Student: What is the target here, and which part of it does the starting antibody hold?
Target sequence: MNLGENIKLKRELLGISRAELIDRSGVSTAQMSRIERGEQKNPNLETLVAIATALNTSIDEIVFGEESASSSYLGKVIESLPDGKKAFIKELVKLTVMSSSSEELDRNLKQ
Starting antibody, heavy chain then light chain: VH: QVQLVQSGSEVKKPGASVTVSCKASGYTFTDASMHWVRQAPGQGLEWIGWIAAKNGNTNYGQKFEDRVSMTRETSISTAYMELRSLRSDDTAVYYCLTRLWDDNDLREYWGQGTLVTVSS VL: DIQMTQSPSTLSASVGDRVTITCRASQTIKNHLAWYQQKPGKAPNILIYKASTLQNGVPARFSGGGSGTEFTLTISGLQPDDFATYYCQQNESLPYTFGQGTKVEIK

Backbone model:
Amino acid sequence: MNLGENIKLKRELLGISRAELIDRSGVSTAQMSRIERGEQKNPNLETLVAIATALNTSIDEIVFGEESASSSYLGKVIESLPDGKKAFIKELVKLTVMSSSSEELDRNLKQ
Amino acid sequence: QVQLVQSGSEVKKPGASVTVSCKASGYTFTDASMHWVRQAPGQGLEWIGWIAAKNGNTNYGQKFEDRVSMTRETSISTAYMELRSLRSDDTAVYYCLTRLWDDNDLREYWGQGTLVTVSS
Amino acid sequence: DIQMTQSPSTLSASVGDRVTITCRASQTIKNHLAWYQQKPGKAPNILIYKASTLQNGVPARFSGGGSGTEFTLTISGLQPDDFATYYCQQNESLPYTFGQGTKVEIK
Repeated sequence: MNLGENIKLKRELLGISRAELIDRSGVSTAQMSRIERGEQKNPNLETLVAIATALNTSIDEIVFGEESASSSYLGKVIESLPDGKKAFIKELVKLTVMSSSSEELDRNLKQ
Repeated sequence: QVQLVQSGSEVKKPGASVTVSCKASGYTFTDASMHWVRQAPGQGLEWIGWIAAKNGNTNYGQKFEDRVSMTRETSISTAYMELRSLRSDDTAVYYCLTRLWDDNDLREYWGQGTLVTVSS
Repeated sequence: DIQMTQSPSTLSASVGDRVTITCRASQTIKNHLAWYQQKPGKAPNILIYKASTLQNGVPARFSGGGSGTEFTLTISGLQPDDFATYYCQQNESLPYTFGQGTKVEIK
């Protein structure tokens, strides 16, 4: 788990400076510095919530990293849906994958 | 409508203290920080510090750290800035301001300013 | 503290002119720069943030550019309402700091 690195990567991806994250979260400058440098690995839940809220993201994303958290969260949301909506989402994913493969094939045929 | 209304102008003697208030309306006061900025007559802008309305955490510019205190009263959506041990070069217009983010869109609101005059 | 230096300090121009104001940071601030306009007796108003993003309601004749340590504010087709003092401000790190200002005056 690399909490400080994930926070820094997420805010940089969003174009948010450390000063702006401090401002939005209300977390002190000293504490944010310790968290981002890895010197405080276990901030309390209220601090994590404040940071995630300021970054418009989940605690999962800042704790586990963007790709890992996104996959886990999305899977859980899909599993909580009614069966009809699960089926719809599965079909949407299939169509998107097929469209992407078709677009790649089209590019190759133009050569 | 977001509005920040500051207390009226003040005249103080050197060595005194001043407190400027900033009453917020039109947004959830605890969702944002309140910043304080000053401008001496004919001069540029100088950031003093901020207070997080939610928890009371503060960040002061090093120049002001020994002399400034920022507080807030969440029940009346009001922020306060006290500047102690006033000197003549503290004569300035003092502004409060807040920044509200709606996703990626910034909205920034300033108070009308409070003139503080420090004279013998 | 990150020092912000503006140039010129004063600039004389006519309605319709294209004017450019420069802001330099003492160290990289990436794109974490804002531009403000201030008229006499009024609070500053933000024009641009993140170096080039126009605040809602700001006319399209204002544009921002640059990154790292060098930034510009450009006004294309200066209007009477644009005669004011302009400040840059970095928000990469605390304390936030402002440039010393550029007064745009009628020629």

Tutor: The target is Repressor of flagellae from the bacterium Vibrio scophthalmi, perhaps only one domain of it. The site joins a loop (target G15, I16, S17), a helix (A19, E20, I22, D23, R24) and a turn at G26 leading to T29. The heavy chain covers D23 to T29: S33, H35 and R99 engage D23, W50 rests against I22, D23 and G26, N55 and N57 hydrogen-bond to the backbone of G26, and N59 bonds to T29. The light chain covers G15 to A19, using H32, N91, L94 and Y96. Residues are numbered sequentially along each chain. The structures are modelled, and whether a change helps or hurts binding is likewise a computed judgment, not a measurement. An edit is kept only if it is predicted to beat the parent sequence, the running best.

Student: Take heavy N59E + light L94R, in CDR-H2 and CDR-L3. Does the pair improve binding to the target?

Tutor: No, it is predicted to make binding much worse, so the parent sequence stands. N59 had bonded to target T29, and L94 had rested against A19. With both edits the model finds no reliable placement for the antibody. A plausible reason is that each edit puts a charge where a neutral side chain had fitted, but the pair can't be separated.

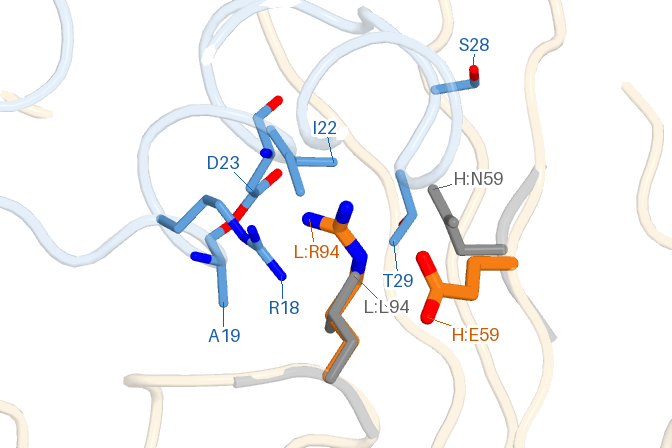
Heavy N59E and light L94R near target A19, D23 and T29, with the old side chains in gray, the new ones in orange and the target's residues in blue. In every panel, a dashed line is a polar contact in that particular model; some don't hold up in repeat predictions, and the text doesn't count them.

Student: Next is light E92I, also in CDR-L3. Were the binder to carry it, how would it fare against the parent sequence?

Tutor: Likely worse, by the model's estimate, and it is dropped. E92 makes only glancing contact with target S17, R18 and A19; I92 still grazes S17 and A19 but no longer reaches R18. Losing a negative charge near a positive arginine may be the cost, though the contacts are slim evidence.

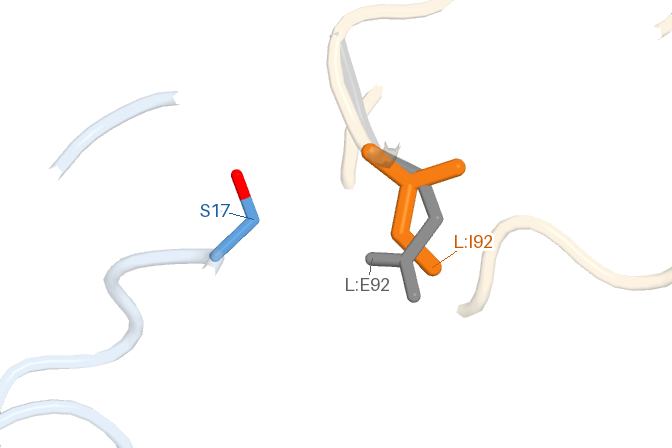
Light E92I beside target S17.

Student: Then heavy S33T, in CDR-H1, + light Y96W, in CDR-L3. Is binding diminished in this variant?

Tutor: Yes, it is predicted to be greatly diminished, and neither edit is kept. S33 had made two hydrogen bonds to D23, one of them to its backbone, while Y96 lay against A19. The variant has no dependable modelled pose. Both new side chains are larger, so crowding is a fair inference, but which edit matters more is unknown.

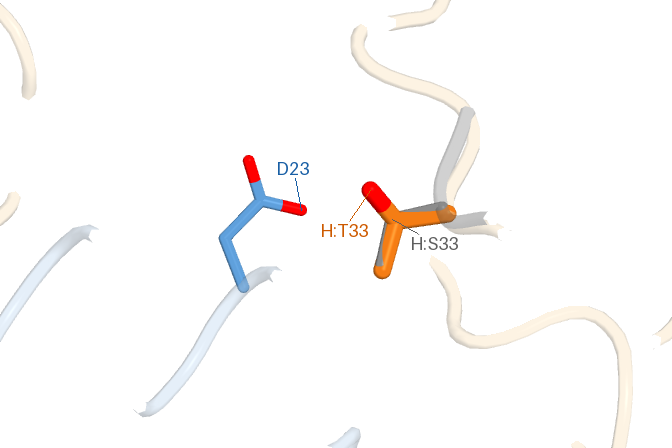
Heavy S33T beside target D23.

Student: What about heavy N57Q, in CDR-H2, + light K30H, in CDR-L1? Does it improve binding?

Tutor: No, the prediction is much worse binding, and the parent sequence is unchanged. N57's side chain had bonded to the backbone of G26, while K30 only brushed E12. No trustworthy pose comes out for the pair. Q57 keeps the amide but is longer, which may not suit the tight spot at G26; K30H could also contribute.

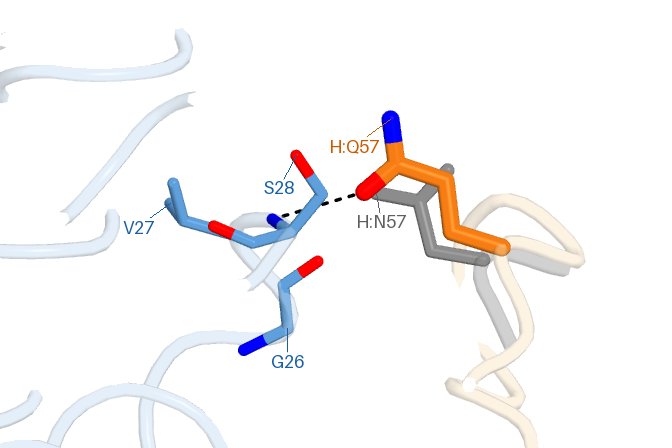
Heavy N57Q near target G26, V27 and S28.

Student: Heavy N55D changes the neighbouring CDR-H2 contact, this time alone. How would the binder fare with it?

Tutor: Likely far worse than the parent sequence, according to the prediction, so N55 stays. Its side chain had bonded to the backbone of G26, and D55 is left without a convincing pose. The two residues are nearly the same size, so the likely culprit is the exchange of a neutral amide for a negative charge.

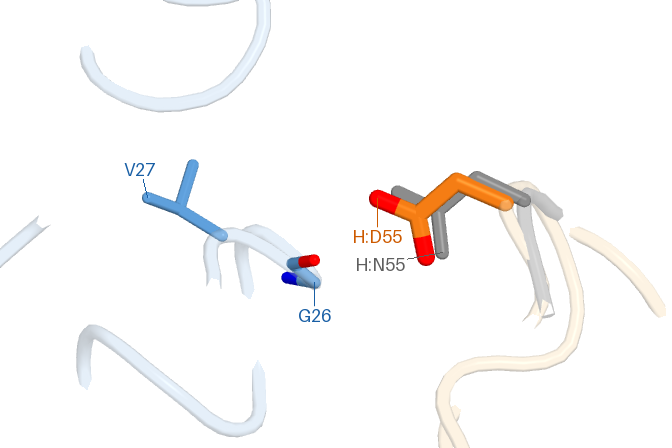
Heavy N55D near target G26 and V27.

Student: Now heavy D31K, in CDR-H1, + light Y96F, in CDR-L3. Is binding diminished?

Tutor: No; it is predicted to be enhanced, and both edits join the parent sequence. D31 had no steady contact, and K31 merely grazes R24. F96 keeps Y96's place against A19, which suggests the hydroxyl isn't needed there. Elsewhere W50 loses G26 and L94 loses A19, so the contacts don't explain the gain, nor show which edit earns it.

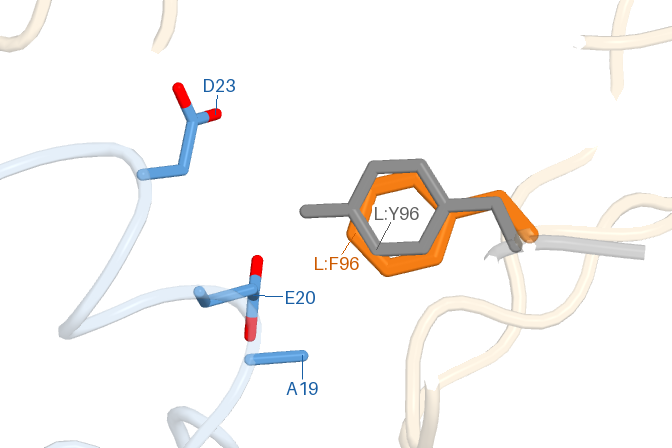
Light Y96F near target A19, E20 and D23.

Student: Heavy H35L swaps a polar CDR-H1 ring for a greasy chain. Does it improve binding?

Tutor: No, binding is predicted to be much worse, and H35 is retained. H35 both bonds to D23 and rests against it. With L35 the model can't place the antibody reliably. Leucine cannot hydrogen-bond through its side chain, a likely handicap facing a charged aspartate, and as a single edit this result belongs to position 35 alone.

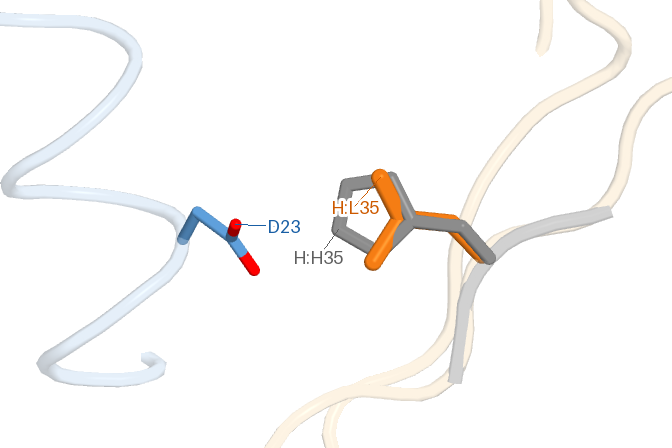
Heavy H35L beside target D23.

Student: Suppose the binder carries heavy N104Y, in CDR-H3, + light N91Y, in CDR-L3. How would it compare?

Tutor: Likely far worse than the parent sequence, on the model's reckoning, and both are dropped. N104 had only brushed L14, and Y104 holds nothing steadily. At 91, the residue's own backbone still bonds to S17, but the side chain trades a hydrogen bond to E20 for mere contact with it. Light H32 also loses I16. Tyrosine's bulk may be disruptive, though the blame can't be divided.

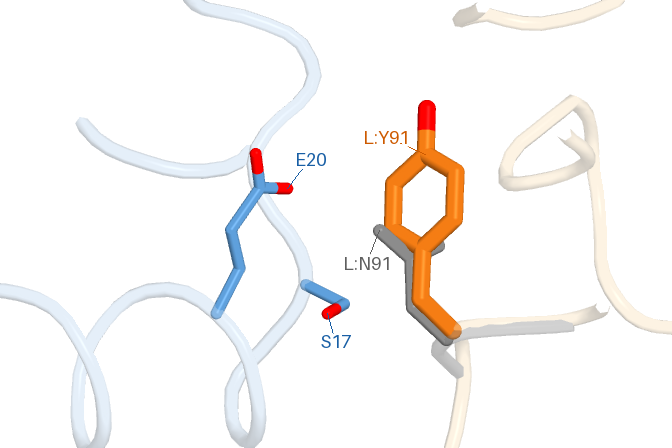
Light N91Y near target S17 and E20.

Student: Heavy D105L, in CDR-H3, replaces a charge with a greasy side chain. Is binding diminished?

Tutor: No; the model predicts an improvement, and L105 is carried forward. Neither D105 nor L105 touches the target steadily. The one recorded gain is indirect: light L94 again rests against A19. That is too little to explain the result, so the cause stays open.

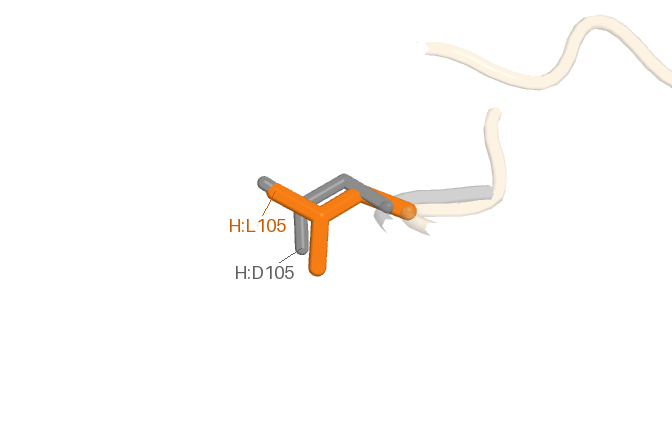
Heavy D105L, with no target residue close enough to be drawn.

Student: Light H32T + light E92I alters CDR-L1 and CDR-L3 together. Does it improve binding?

Tutor: No, it is predicted to be much worse, so H32 and E92 remain. H32 had covered G15, I16 and S17; T32 just skims G15 and S17. I92 does settle against S17, but L94 loses A19. A small threonine probably can't fill the space of a histidine ring. E92I was also unfavorable alone, so both edits may contribute.

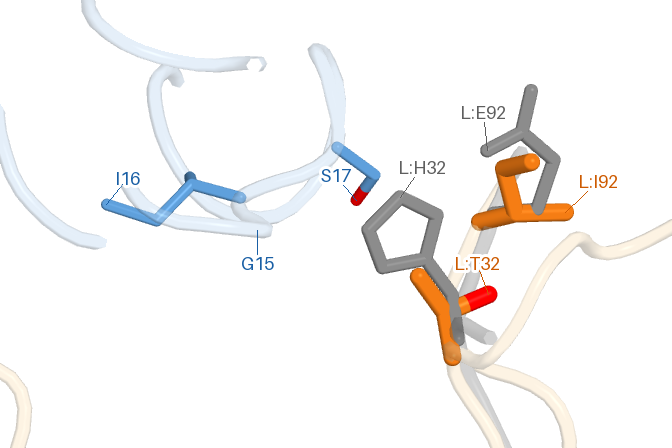
Light H32T and light E92I near target G15, I16 and S17.

Student: Consider heavy D103R + heavy N104K, two positive residues in CDR-H3. How would that binder fare?

Tutor: Likely worse than the parent sequence, by prediction, and the edits are not kept. D103 had bonded to N56, and N104 to R24 and the backbone of L14. R103 only grazes R24 and N56, K104 only L14, and all three bonds vanish. Placing positive charges near target R24 is a probable drawback, shared between the two edits.

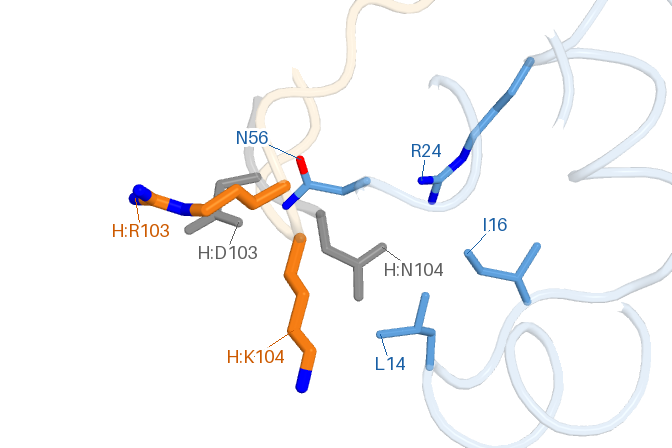
Heavy D103R and heavy N104K near target L14, R24 and N56.

Student: Heavy S33E + light L94Y revisits CDR-H1 and CDR-L3. Is binding diminished?

Tutor: Yes, it is predicted to be diminished, and the parent sequence holds. S33's two bonds to D23 give way to a salt bridge between E33 and R24. Y94 stays against A19 and adds contact and a hydrogen bond with D23. The whole antibody also sits differently, so new bonds don't guarantee a better fit. Glutamate's negative charge would be awkward beside D23, which may be why S33's contacts are lost.

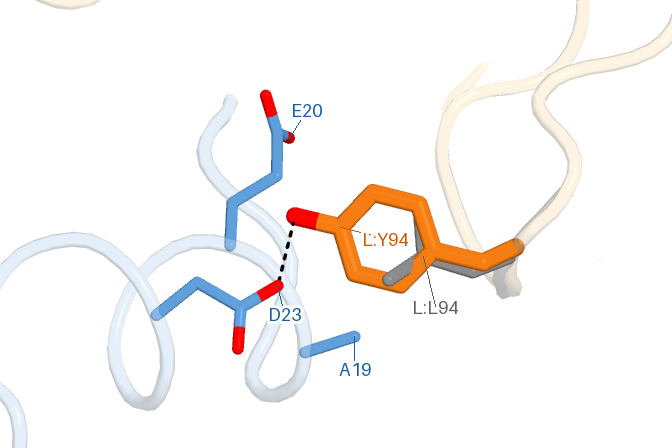
Light L94Y near target A19, E20 and D23.

Student: Heavy N55Y + heavy D103G pairs a large CDR-H2 ring with a bare CDR-H3 glycine. Does it improve binding?

Tutor: No, the model expects much worse binding, and neither is adopted. Y55 lies against G26 and E46 but gives up the bond to G26's backbone. G103 has no side chain to bond N56. N104 loses its bonds to L14 and R24, and light L94 loses A19, outweighing a new contact between A52 and G26. The lost polar bonds fit the result, without separating the edits.

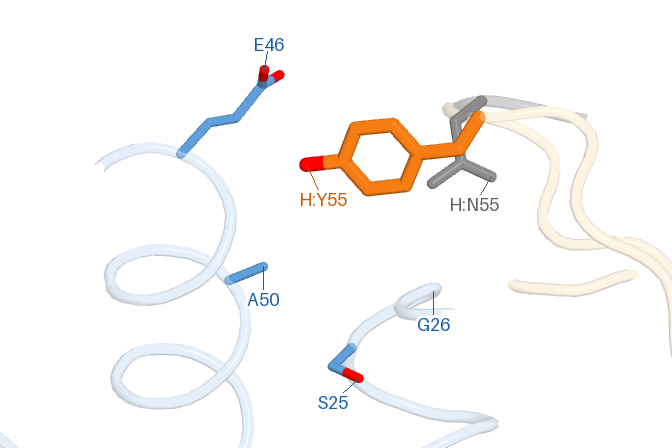
Heavy N55Y near target G26, E46 and A50.

Student: Light N91S + light L94V trims two CDR-L3 side chains. How would the binder fare?

Tutor: Likely better than the parent sequence, the model predicts, and both edits are carried forward. S91 keeps the bond from its backbone to S17 and adds a hydrogen bond and close contact with E20. V94 only skims A19, and heavy W101 loses E20. A small polar serine seems to suit acidic E20, but the pair shares the credit.

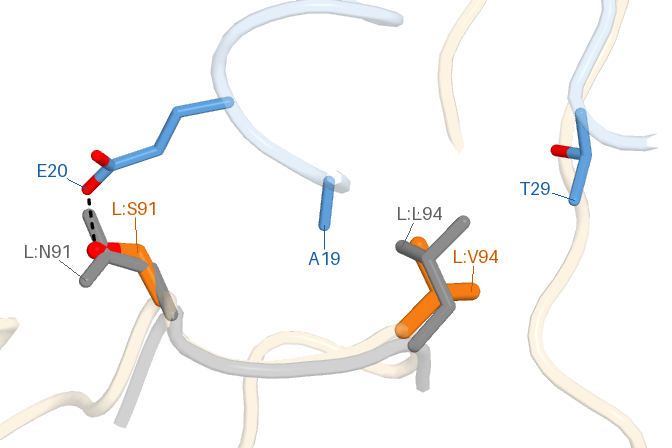
Light N91S and light L94V near target A19, E20 and T29.

Student: Heavy N59F + light S91I puts greasy side chains in CDR-H2 and CDR-L3. Is binding diminished?

Tutor: Yes, the prediction is a large loss, so N59 and S91 stay. N59 had bonded to T29, and S91 to E20. The variant yields no pose worth trusting. Neither new side chain can hydrogen-bond, a likely reason for trouble at both places, though their shares are unknown.

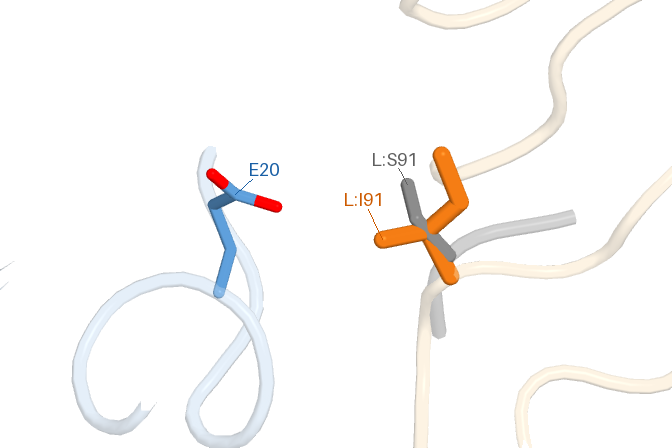
Light S91I beside target E20.

Student: Heavy N55Y returns, now without D103G. Does it improve binding?

Tutor: No, it is predicted to make binding worse, and N55 is kept. Y55 again touches G26 and E46 without the bond to G26's backbone. A52 gains G26 and N57 gains S28, yet the variant still falls short. The inference is that extra surface contact doesn't repay the lost bond, and here no second edit clouds the verdict.

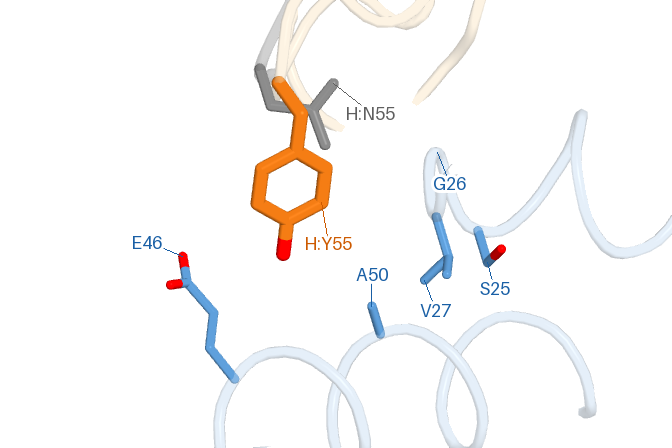
Heavy N55Y near target G26, V27 and E46.

Student: And heavy N55H + light F96L, in CDR-H2 and CDR-L3? How would it compare?

Tutor: Likely far worse than the parent sequence, as modelled, and both are rejected. H55 bonds to E46 instead of G26's backbone, while L96 barely reaches A19. W101 regains E20 and A52 meets G26, but S91 loses its bond to E20 and H32 loses G15. Light K50 shifts its bond from L14's backbone to G15's. Leucine lacks phenylalanine's flat ring, a possible weakness against A19, but either edit could be responsible.

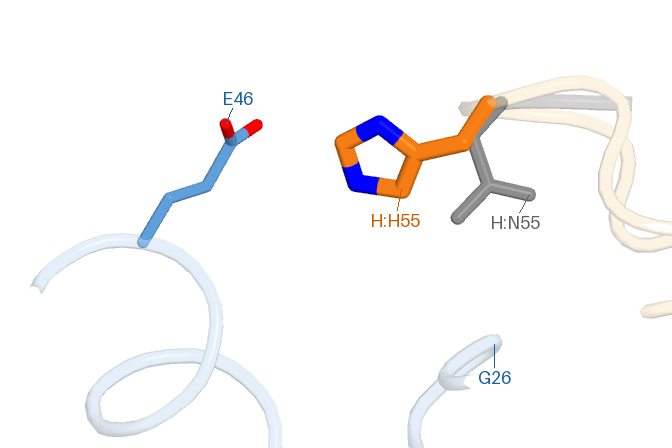
Heavy N55H near target G26 and E46.

Student: Which design ends up best overall?

Tutor: The parent sequence after the N91S + L94V step. It carries heavy D31K and D105L, with light Y96F, N91S and L94V, and is predicted to bind far better than the start, through a confidently modelled interface.
Best design, heavy chain then light chain: VH: QVQLVQSGSEVKKPGASVTVSCKASGYTFTKASMHWVRQAPGQGLEWIGWIAAKNGNTNYGQKFEDRVSMTRETSISTAYMELRSLRSDDTAVYYCLTRLWDDNLLREYWGQGTLVTVSS VL: DIQMTQSPSTLSASVGDRVTITCRASQTIKNHLAWYQQKPGKAPNILIYKASTLQNGVPARFSGGGSGTEFTLTISGLQPDDFATYYCQQSESVPFTFGQGTKVEIK

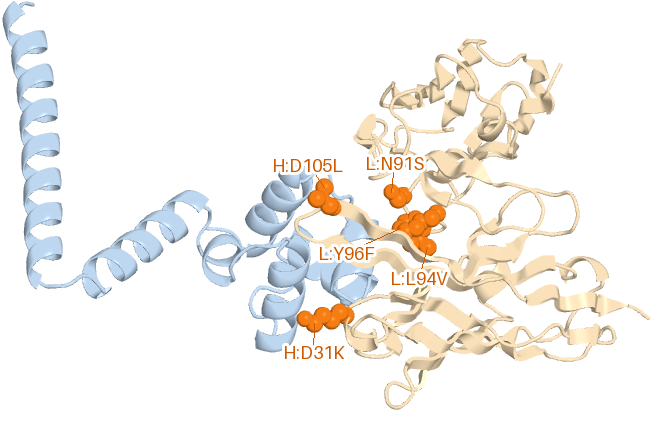
The whole final complex, with the target pale blue, the binder pale orange, and the side chains that differ from the start as orange spheres.

Student: So what does this target want from a binder?

Tutor: The predictions favor polar side chains on the heavy chain, matched closely to D23 and the turn after it. H35 and a small S33 serve D23; leucine at 35 fails alone, while threonine and glutamate at 33 fail in company. N55 is the best-tested anchor: aspartate and tyrosine each lose alone, and histidine loses in a pair. Keeping asparagine at 57 and 59 also looks wise, though changes there were only paired. In CDR-H3, D103 and N104 merit keeping for their bonds to N56 and R24, again on paired evidence.

On the light chain, the predictions favor H32 over G15 to S17, a small polar residue at 91 for E20, a compact greasy one at 94, and phenylalanine at 96 against A19. Only E92 has been tested alone there, and isoleucine is unfavorable. What to avoid is bulk or new charge at G26, greasy side chains facing D23 or E20, and added positive charge near R24 from CDR-H3. D105L is a reminder that a residue without target contact can still matter, for reasons the model doesn't reveal.